The starting design is an antibody Fv modelled against a contact-dependent growth inhibition system immunity protein from Nocardiopsis, where it sits across a helix and the loop that follows.

Target sequence: MSNIEEKYPTIKKLFITYLHQDWTIDGENLPDLFENLKALQGMSADLIQEINSLLSENYSNEDLDYIFFNRWLAGYEPDEDEGETWHDVLRQIRSISESYSQK

Starting design: VH: EVQLQESGPGLVKPSQSLSLTCTVTGYSIAGNYLWNWLRQLPGNKLEWMGYIRNERSIKYNPSLKRRISITRDTSKNQFFLQLNSVTTEDTATYYCARMERSLFLRIDYWGQGTSVTVSS VL: DIQMTQTTSSLSASLGDRVTISCRASQDIRDGLNWYQQKPDGTVKLLIYYASTLQSGVPSRFSGSGSGTDYSLTISNLDQDDIATYFCQQAYSRTATFGGGTKLEIK

HC and LC mark the antibody's heavy and light chains, each numbered sequentially rather than by an antibody scheme. At the centre of the site, HC Leu34, HC Arg101 and LC Arg94 surround the target's Phe69, while LC Tyr92 lies against the helix nearby. Around them, antibody arginines and lysines pair with the target's acidic Asp63, Asp65, Glu77, Glu80 and Asp81.

Every structure and change in binding here is computed, with nothing measured at the bench. Each mutant is built on and compared with the current lead, initially the starting design.

## HC Arg101 and Leu103

What happens with asparagine in place of HC Arg101 and phenylalanine in place of HC Leu103?

Result: This is expected to hurt badly. In CDR-H3, Arg101 hydrogen-bonds to the target backbone at Leu73 and Ala74, while Leu103 rests on target Tyr66 and Arg71. The mutant cannot be placed reliably, but asparagine is probably too short to make arginine's bonds.

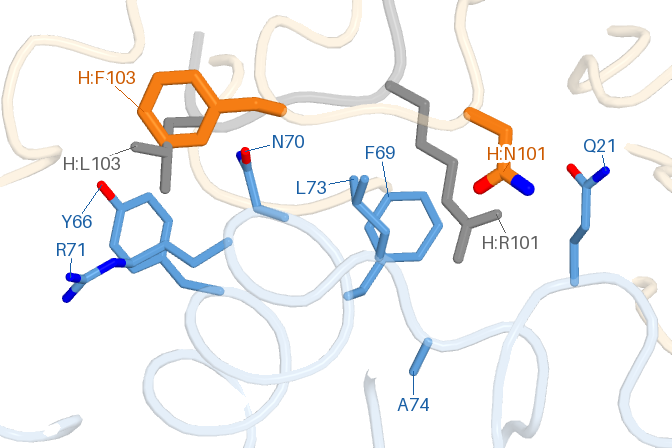
HC Arg101 to asparagine and Leu103 to phenylalanine near target Tyr66, Phe69 and Leu73, with old side chains gray, new ones orange and target residues blue. Here and below, any dashes link polar atoms that lie close in one sampled model; the description keeps to bonds found in a majority of the models.

## LC Tyr92 and Arg94

What about asparagine in place of LC Tyr92 and serine in place of LC Arg94?

Result: The pair is expected to hurt. In CDR-L3, Tyr92 covers target Glu62, Asp63 and Tyr66, and Arg94 forms salt bridges with target Asp65 and Glu77. Smaller side chains plausibly leave this patch uncovered, though the mutant's position is uncertain.

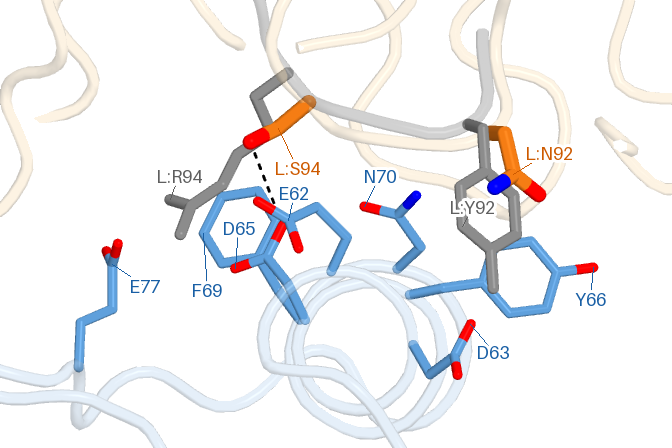
LC Tyr92 to asparagine and Arg94 to serine, near target Asp63, Asp65 and Tyr66.

## HC Lys59 and Arg101

How does aspartate in place of HC Lys59 fare with isoleucine in place of HC Arg101?

Result: Expect it to hurt severely. No dependable model emerges, but aspartate would put a like charge beside target Glu80, the lysine's salt-bridge partner. Isoleucine's side chain cannot supply arginine's hydrogen bonds either.

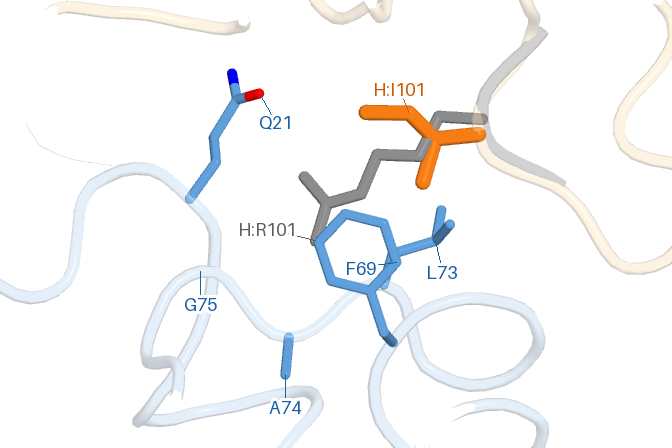
HC Arg101 to isoleucine, laid onto the earlier pose beside target Phe69, Leu73 and Ala74.

## HC Asn54 and Arg56

What comes of serine in place of HC Asn54 and glutamate in place of HC Arg56?

Result: These substitutions are expected to hurt. The contacts explain little: in CDR-H2, Asn54 has no stable partner and Arg56 only grazes target Trp23 and Thr24. The mutant's placement is unresolved, though added negative charge may suit this acidic target poorly.

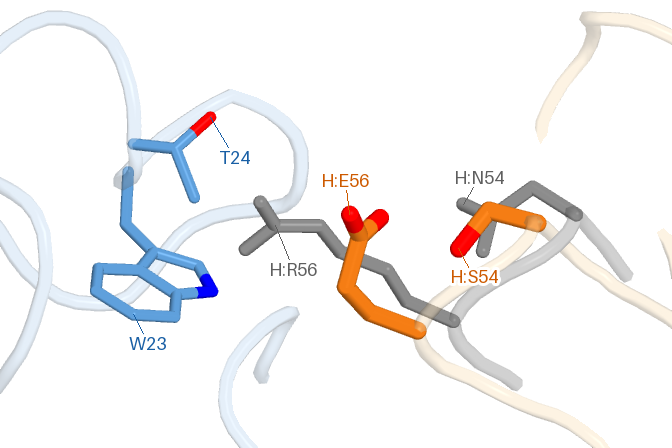
HC Asn54 to serine and Arg56 to glutamate, near target Trp23 and Thr24.

## LC Tyr92 and Arg94 again

What if aspartate goes in place of LC Tyr92 and proline in place of LC Arg94?

Result: The change is expected to hurt greatly. Aspartate would face the target's acidic Glu62 and Asp63, and proline would remove arginine's salt bridges while constraining the loop. Both are inferences, since the mutant has no trustworthy model.

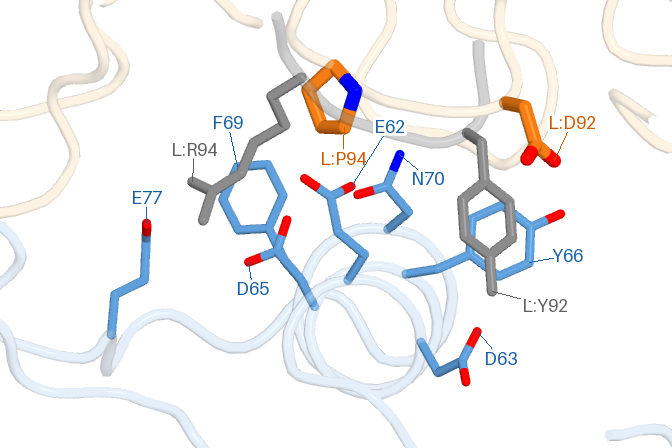
LC Tyr92 to aspartate and Arg94 to proline, near target Glu62, Asp63 and Asp65.

## HC Arg53 and Ser57

What does glutamine do in place of both HC Arg53 and HC Ser57?

Result: Little difference is expected. Position 53 gives up its bonds to target Gly75 and Glu77, and HC Asn32 loses target Gln21. Gln57 may compensate: it keeps serine's hydrogen bond to Glu77, touches Gly75 and reaches the target backbone at Ala74.

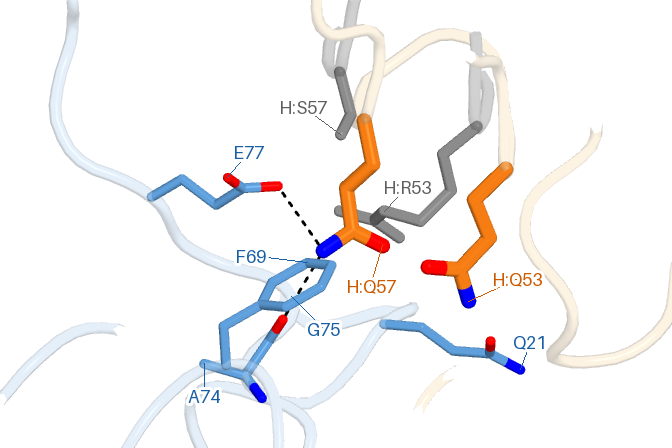
HC Arg53 and Ser57 to glutamine, near target Ala74, Gly75 and Glu77.

## LC Arg30 and Arg94

And asparagine in place of both LC Arg30 and LC Arg94?

Result: This is expected neither to help nor to hurt. The arginines' salt bridges disappear, but Asn30 hydrogen-bonds to target Tyr66 and Asn94 still leans on target Phe69. HC Lys59 also picks up target Asp65, perhaps offsetting the loss.

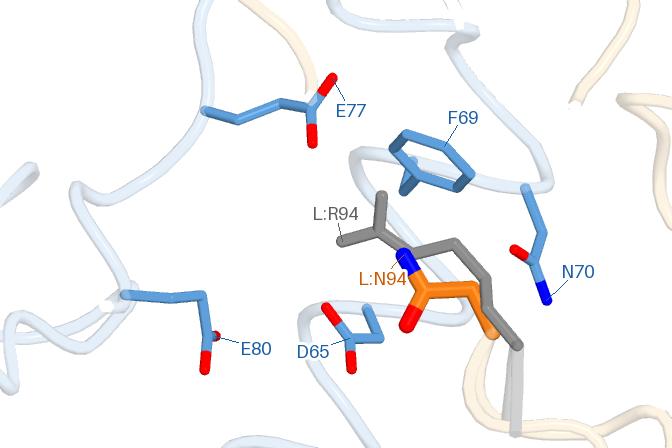
LC Arg94 to asparagine, near target Asp65, Phe69 and Glu77.

## HC Phe104 and LC Arg30

What follows from serine in place of HC Phe104 and lysine in place of LC Arg30?

Result: The pair is expected to help, and this mutant becomes the current lead. The contacts do not show why. Lysine keeps arginine's salt bridge from CDR-L1 to target Asp63, and neither residue at HC 104 engages the target steadily.

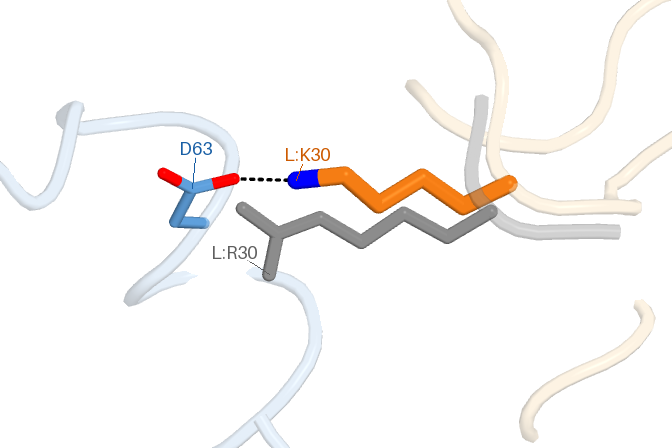
LC Arg30 to lysine, beside target Asp63.

## HC Leu34 and Tyr51

How about asparagine in place of HC Leu34 and phenylalanine in place of HC Tyr51?

Result: Together they are expected to hurt sharply. Leu34, in CDR-H1, presses against target Phe69, which Tyr51 just brushes. A polar amide is probably a poor neighbour for that ring, but without a reliable mutant structure, tyrosine's lost hydroxyl remains a suspect too.

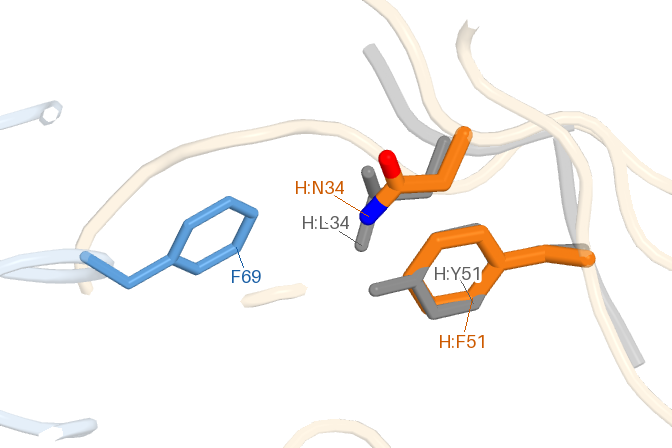
HC Leu34 to asparagine and Tyr51 to phenylalanine, around target Phe69.

## HC Arg53 and LC Arg94

What happens with phenylalanine in place of HC Arg53 and tryptophan in place of LC Arg94?

Result: This is expected to hurt a great deal. Both arginines pair with target Glu77, and the mutant finds no convincing fit. Each has already been exchanged for an amide at little apparent cost, so the trouble may be aromatic bulk or losing both charges together.

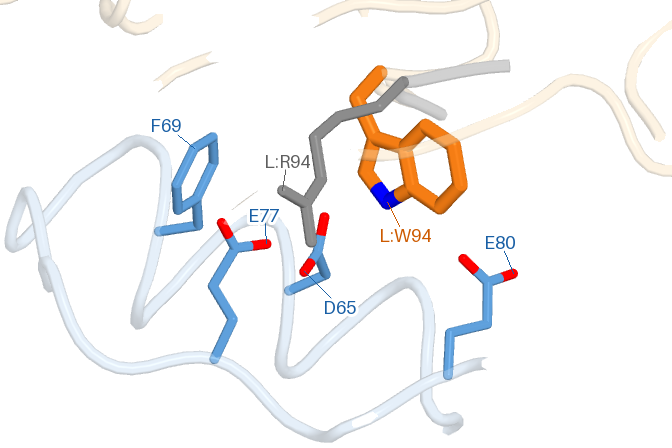
LC Arg94 to tryptophan, near target Asp65, Phe69 and Glu77.

## HC Arg56 and LC Arg94

What about histidine in place of HC Arg56 and phenylalanine in place of LC Arg94?

Result: Expect these to hurt badly. In the current lead, Arg56 rests on target Thr24, and Arg94 sits among target Asp65, Phe69 and Glu77. A rigid ring may fit poorly between those acids, although the mutant's position is undetermined and histidine could contribute.

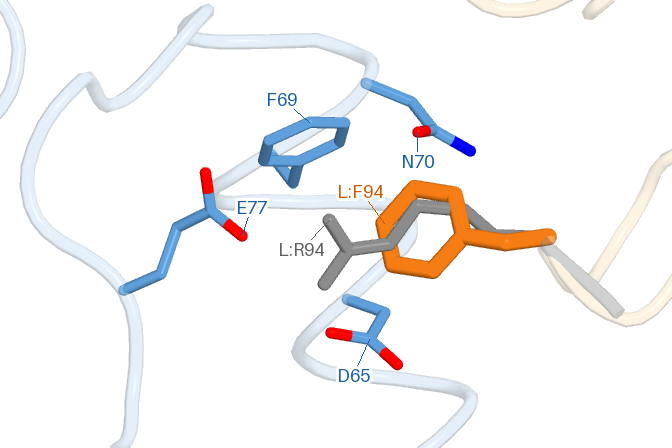
LC Arg94 to phenylalanine, near target Asp65, Phe69 and Glu77.

## HC Ser57 and Lys59

How does glutamine in place of HC Ser57 fare with tyrosine in place of HC Lys59?

Result: The combination is expected to hurt. Tyr59 touches target Glu80 without lysine's salt bridge, position 57 switches its hydrogen bond from target Glu77 to Gly75, and HC Arg53 also loses Glu77. Leaving two acids less well paired is the likely cost.

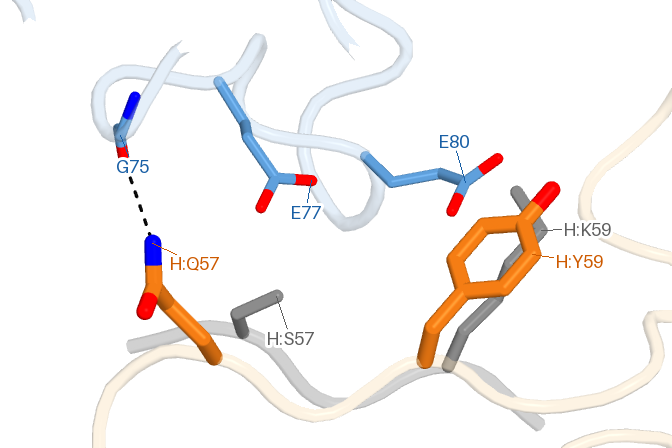
HC Ser57 to glutamine and Lys59 to tyrosine, near target Gly75, Glu77 and Glu80.

## HC Ser102 and LC Ala96

What comes of arginine in place of HC Ser102 and proline in place of LC Ala96?

Result: This is expected to help greatly, and both substitutions join the current lead. Where serine skimmed target Asn70, the longer arginine lies against target Leu73. The backbones of HC Arg101 and Leu103 gain hydrogen bonds to target Asn70 and Tyr66, respectively, and LC Tyr50 meets Tyr66, although HC Leu103, HC Leu105 and LC Tyr92 lose some packing. Pro96 makes no lasting target contact but may stiffen CDR-L3, so the credit cannot be divided.

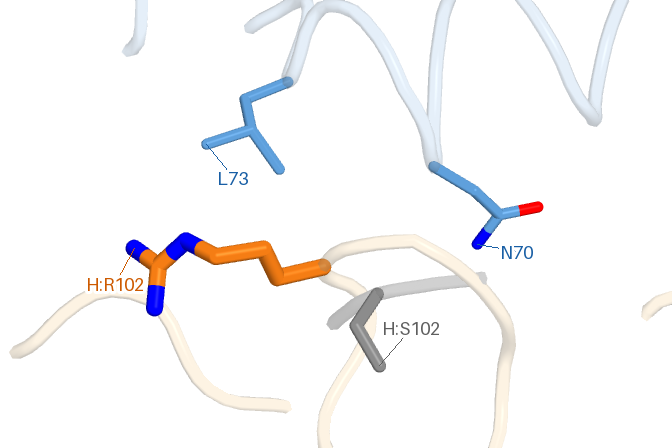
HC Ser102 to arginine, near target Asn70 and Leu73.

## HC Tyr51 and LC Tyr92

What if proline goes in place of HC Tyr51 and serine in place of LC Tyr92?

Result: The pair is expected to hurt severely. Ser92 loses tyrosine's contacts with target Ser60 and Glu62, and the antibody shifts. Despite new contacts elsewhere, HC Arg53 and Ser57 release target Glu77, possibly because proline distorts CDR-H2.

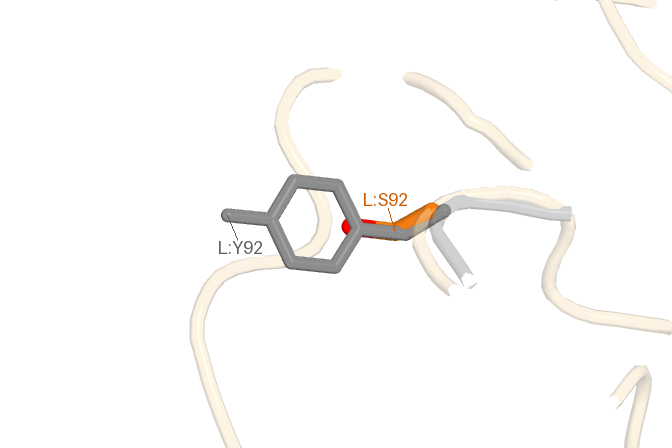
LC Tyr92 to serine, with the old binder laid onto the new pose and no target residue close enough to draw.

## HC Arg101 and LC Tyr92

How about lysine in place of HC Arg101 and tryptophan in place of LC Tyr92?

Result: These are expected to hurt a great deal. Lysine preserves the charge and packing but loses the hydrogen bonds to the target backbone at Phe69, Leu73 and Ala74, suggesting that arginine's branched guanidinium group matters. Tryptophan may share the blame, keeping contact with target Glu62 but dropping the bond to target Ser60.

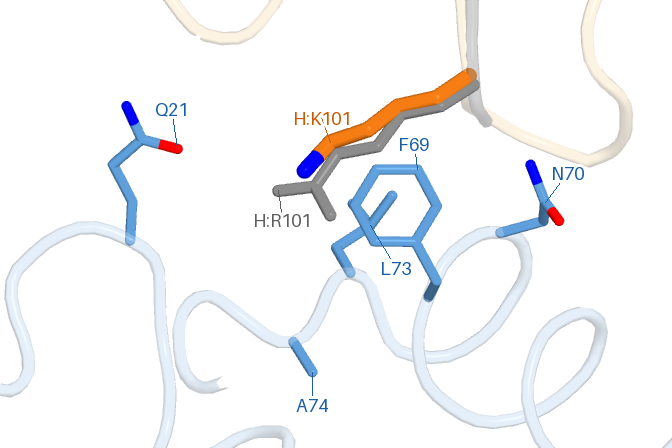
HC Arg101 to lysine, near target Phe69, Leu73 and Ala74.

## HC Asn32 and Leu103

What follows from glutamine in place of HC Asn32 and tryptophan in place of HC Leu103?

Result: Predicted binding is essentially unchanged, so the current lead stays. Gln32 holds target Gln21 as asparagine did. Trp103 adds contact with target Arg71 and keeps the bonds to target Tyr66 and Asn70, which come from its backbone and may therefore tolerate a larger side chain.

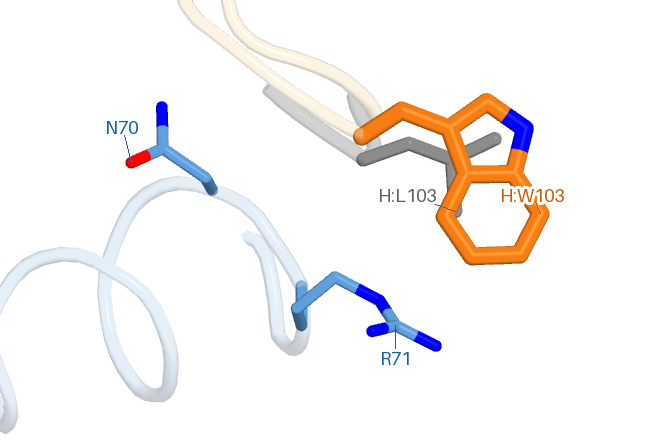
HC Leu103 to tryptophan, near target Asn70 and Arg71.

## HC Lys59 and Leu105

What happens with tyrosine in place of HC Lys59 and aspartate in place of HC Leu105?

Result: The change is expected to hurt sharply. Tyrosine cannot keep the salt bridge to target Glu80, and aspartate puts a charge where leucine lightly touched target Phe69 and Asn70. Partly burying that charge could be costly, though the mutant's model is too uncertain to say.

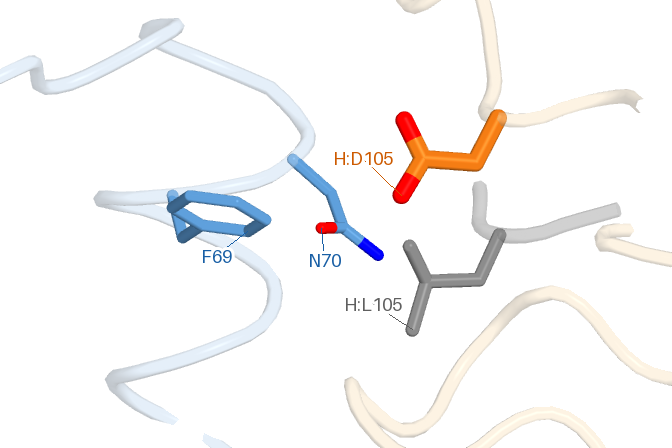
HC Leu105 to aspartate, near target Phe69 and Asn70.

## HC Lys59 and Arg102

What about leucine in place of HC Lys59 and glycine in place of HC Arg102?

Result: Expect this to hurt. Leucine meets target Glu80 without balancing its charge, and glycine hardly reaches target Leu73. Some contacts appear elsewhere, but HC Arg101 loses hydrogen bonds to target Phe69 and Asn70, perhaps because glycine loosens the loop.

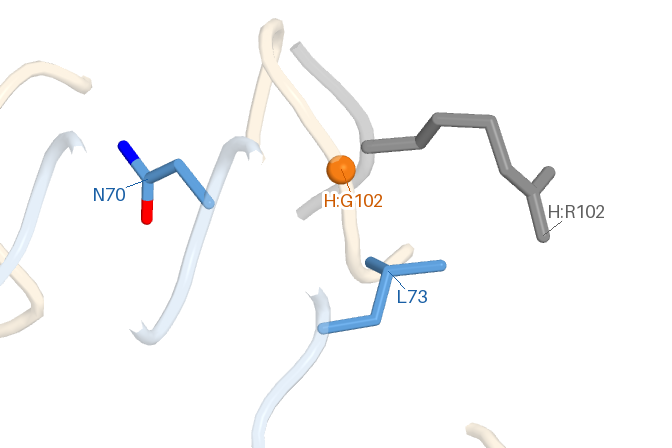
HC Arg102 to glycine, near target Asn70 and Leu73.

## What this target wants

The best design overall carries arginine in place of HC Ser102, serine in place of HC Phe104, lysine in place of LC Arg30 and proline in place of LC Ala96. It is predicted to bind far better than the starting design, through a confidently modelled interface.

Final design: VH: EVQLQESGPGLVKPSQSLSLTCTVTGYSIAGNYLWNWLRQLPGNKLEWMGYIRNERSIKYNPSLKRRISITRDTSKNQFFLQLNSVTTEDTATYYCARMERRLSLRIDYWGQGTSVTVSS VL: DIQMTQTTSSLSASLGDRVTISCRASQDIKDGLNWYQQKPDGTVKLLIYYASTLQSGVPSRFSGSGSGTDYSLTISNLDQDDIATYFCQQAYSRTPTFGGGTKLEIK

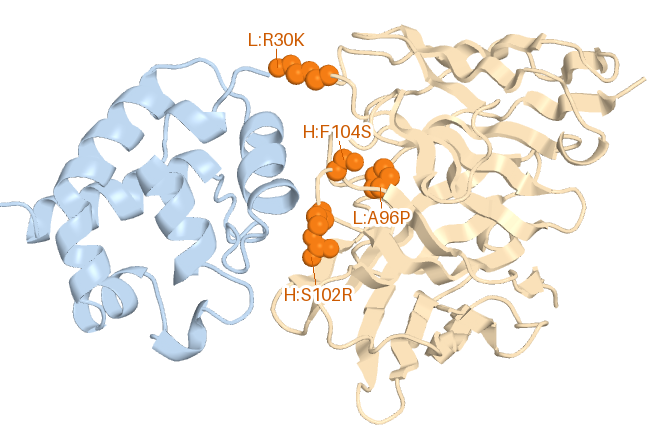
The whole final complex, with the target pale blue, the antibody pale orange and side chains that differ from the start as orange spheres.

Because substitutions came in pairs, lessons about single positions are inferences. At the centre, the predictions favor arginine at HC 101 to bond with the target backbone, leucines at HC 34 and 105 near target Phe69, and a long side chain at HC 102 against target Leu73. The CDR-H3 backbone adds hydrogen bonds to target Tyr66 and Asn70, and tyrosine is preferred at LC 92, near the start of that helix.

Around the rim, they favor positive charge facing the target's acids: HC Lys59 at Glu80, LC Lys30 at Asp63, and HC Arg53 and LC Arg94 at Glu77. Amides can stand in for the last three when other contacts compensate. The predictions argue against adding acidic residues at the interface, putting aromatic rings at LC 94, or replacing HC Lys59, HC Arg101 or LC Tyr92.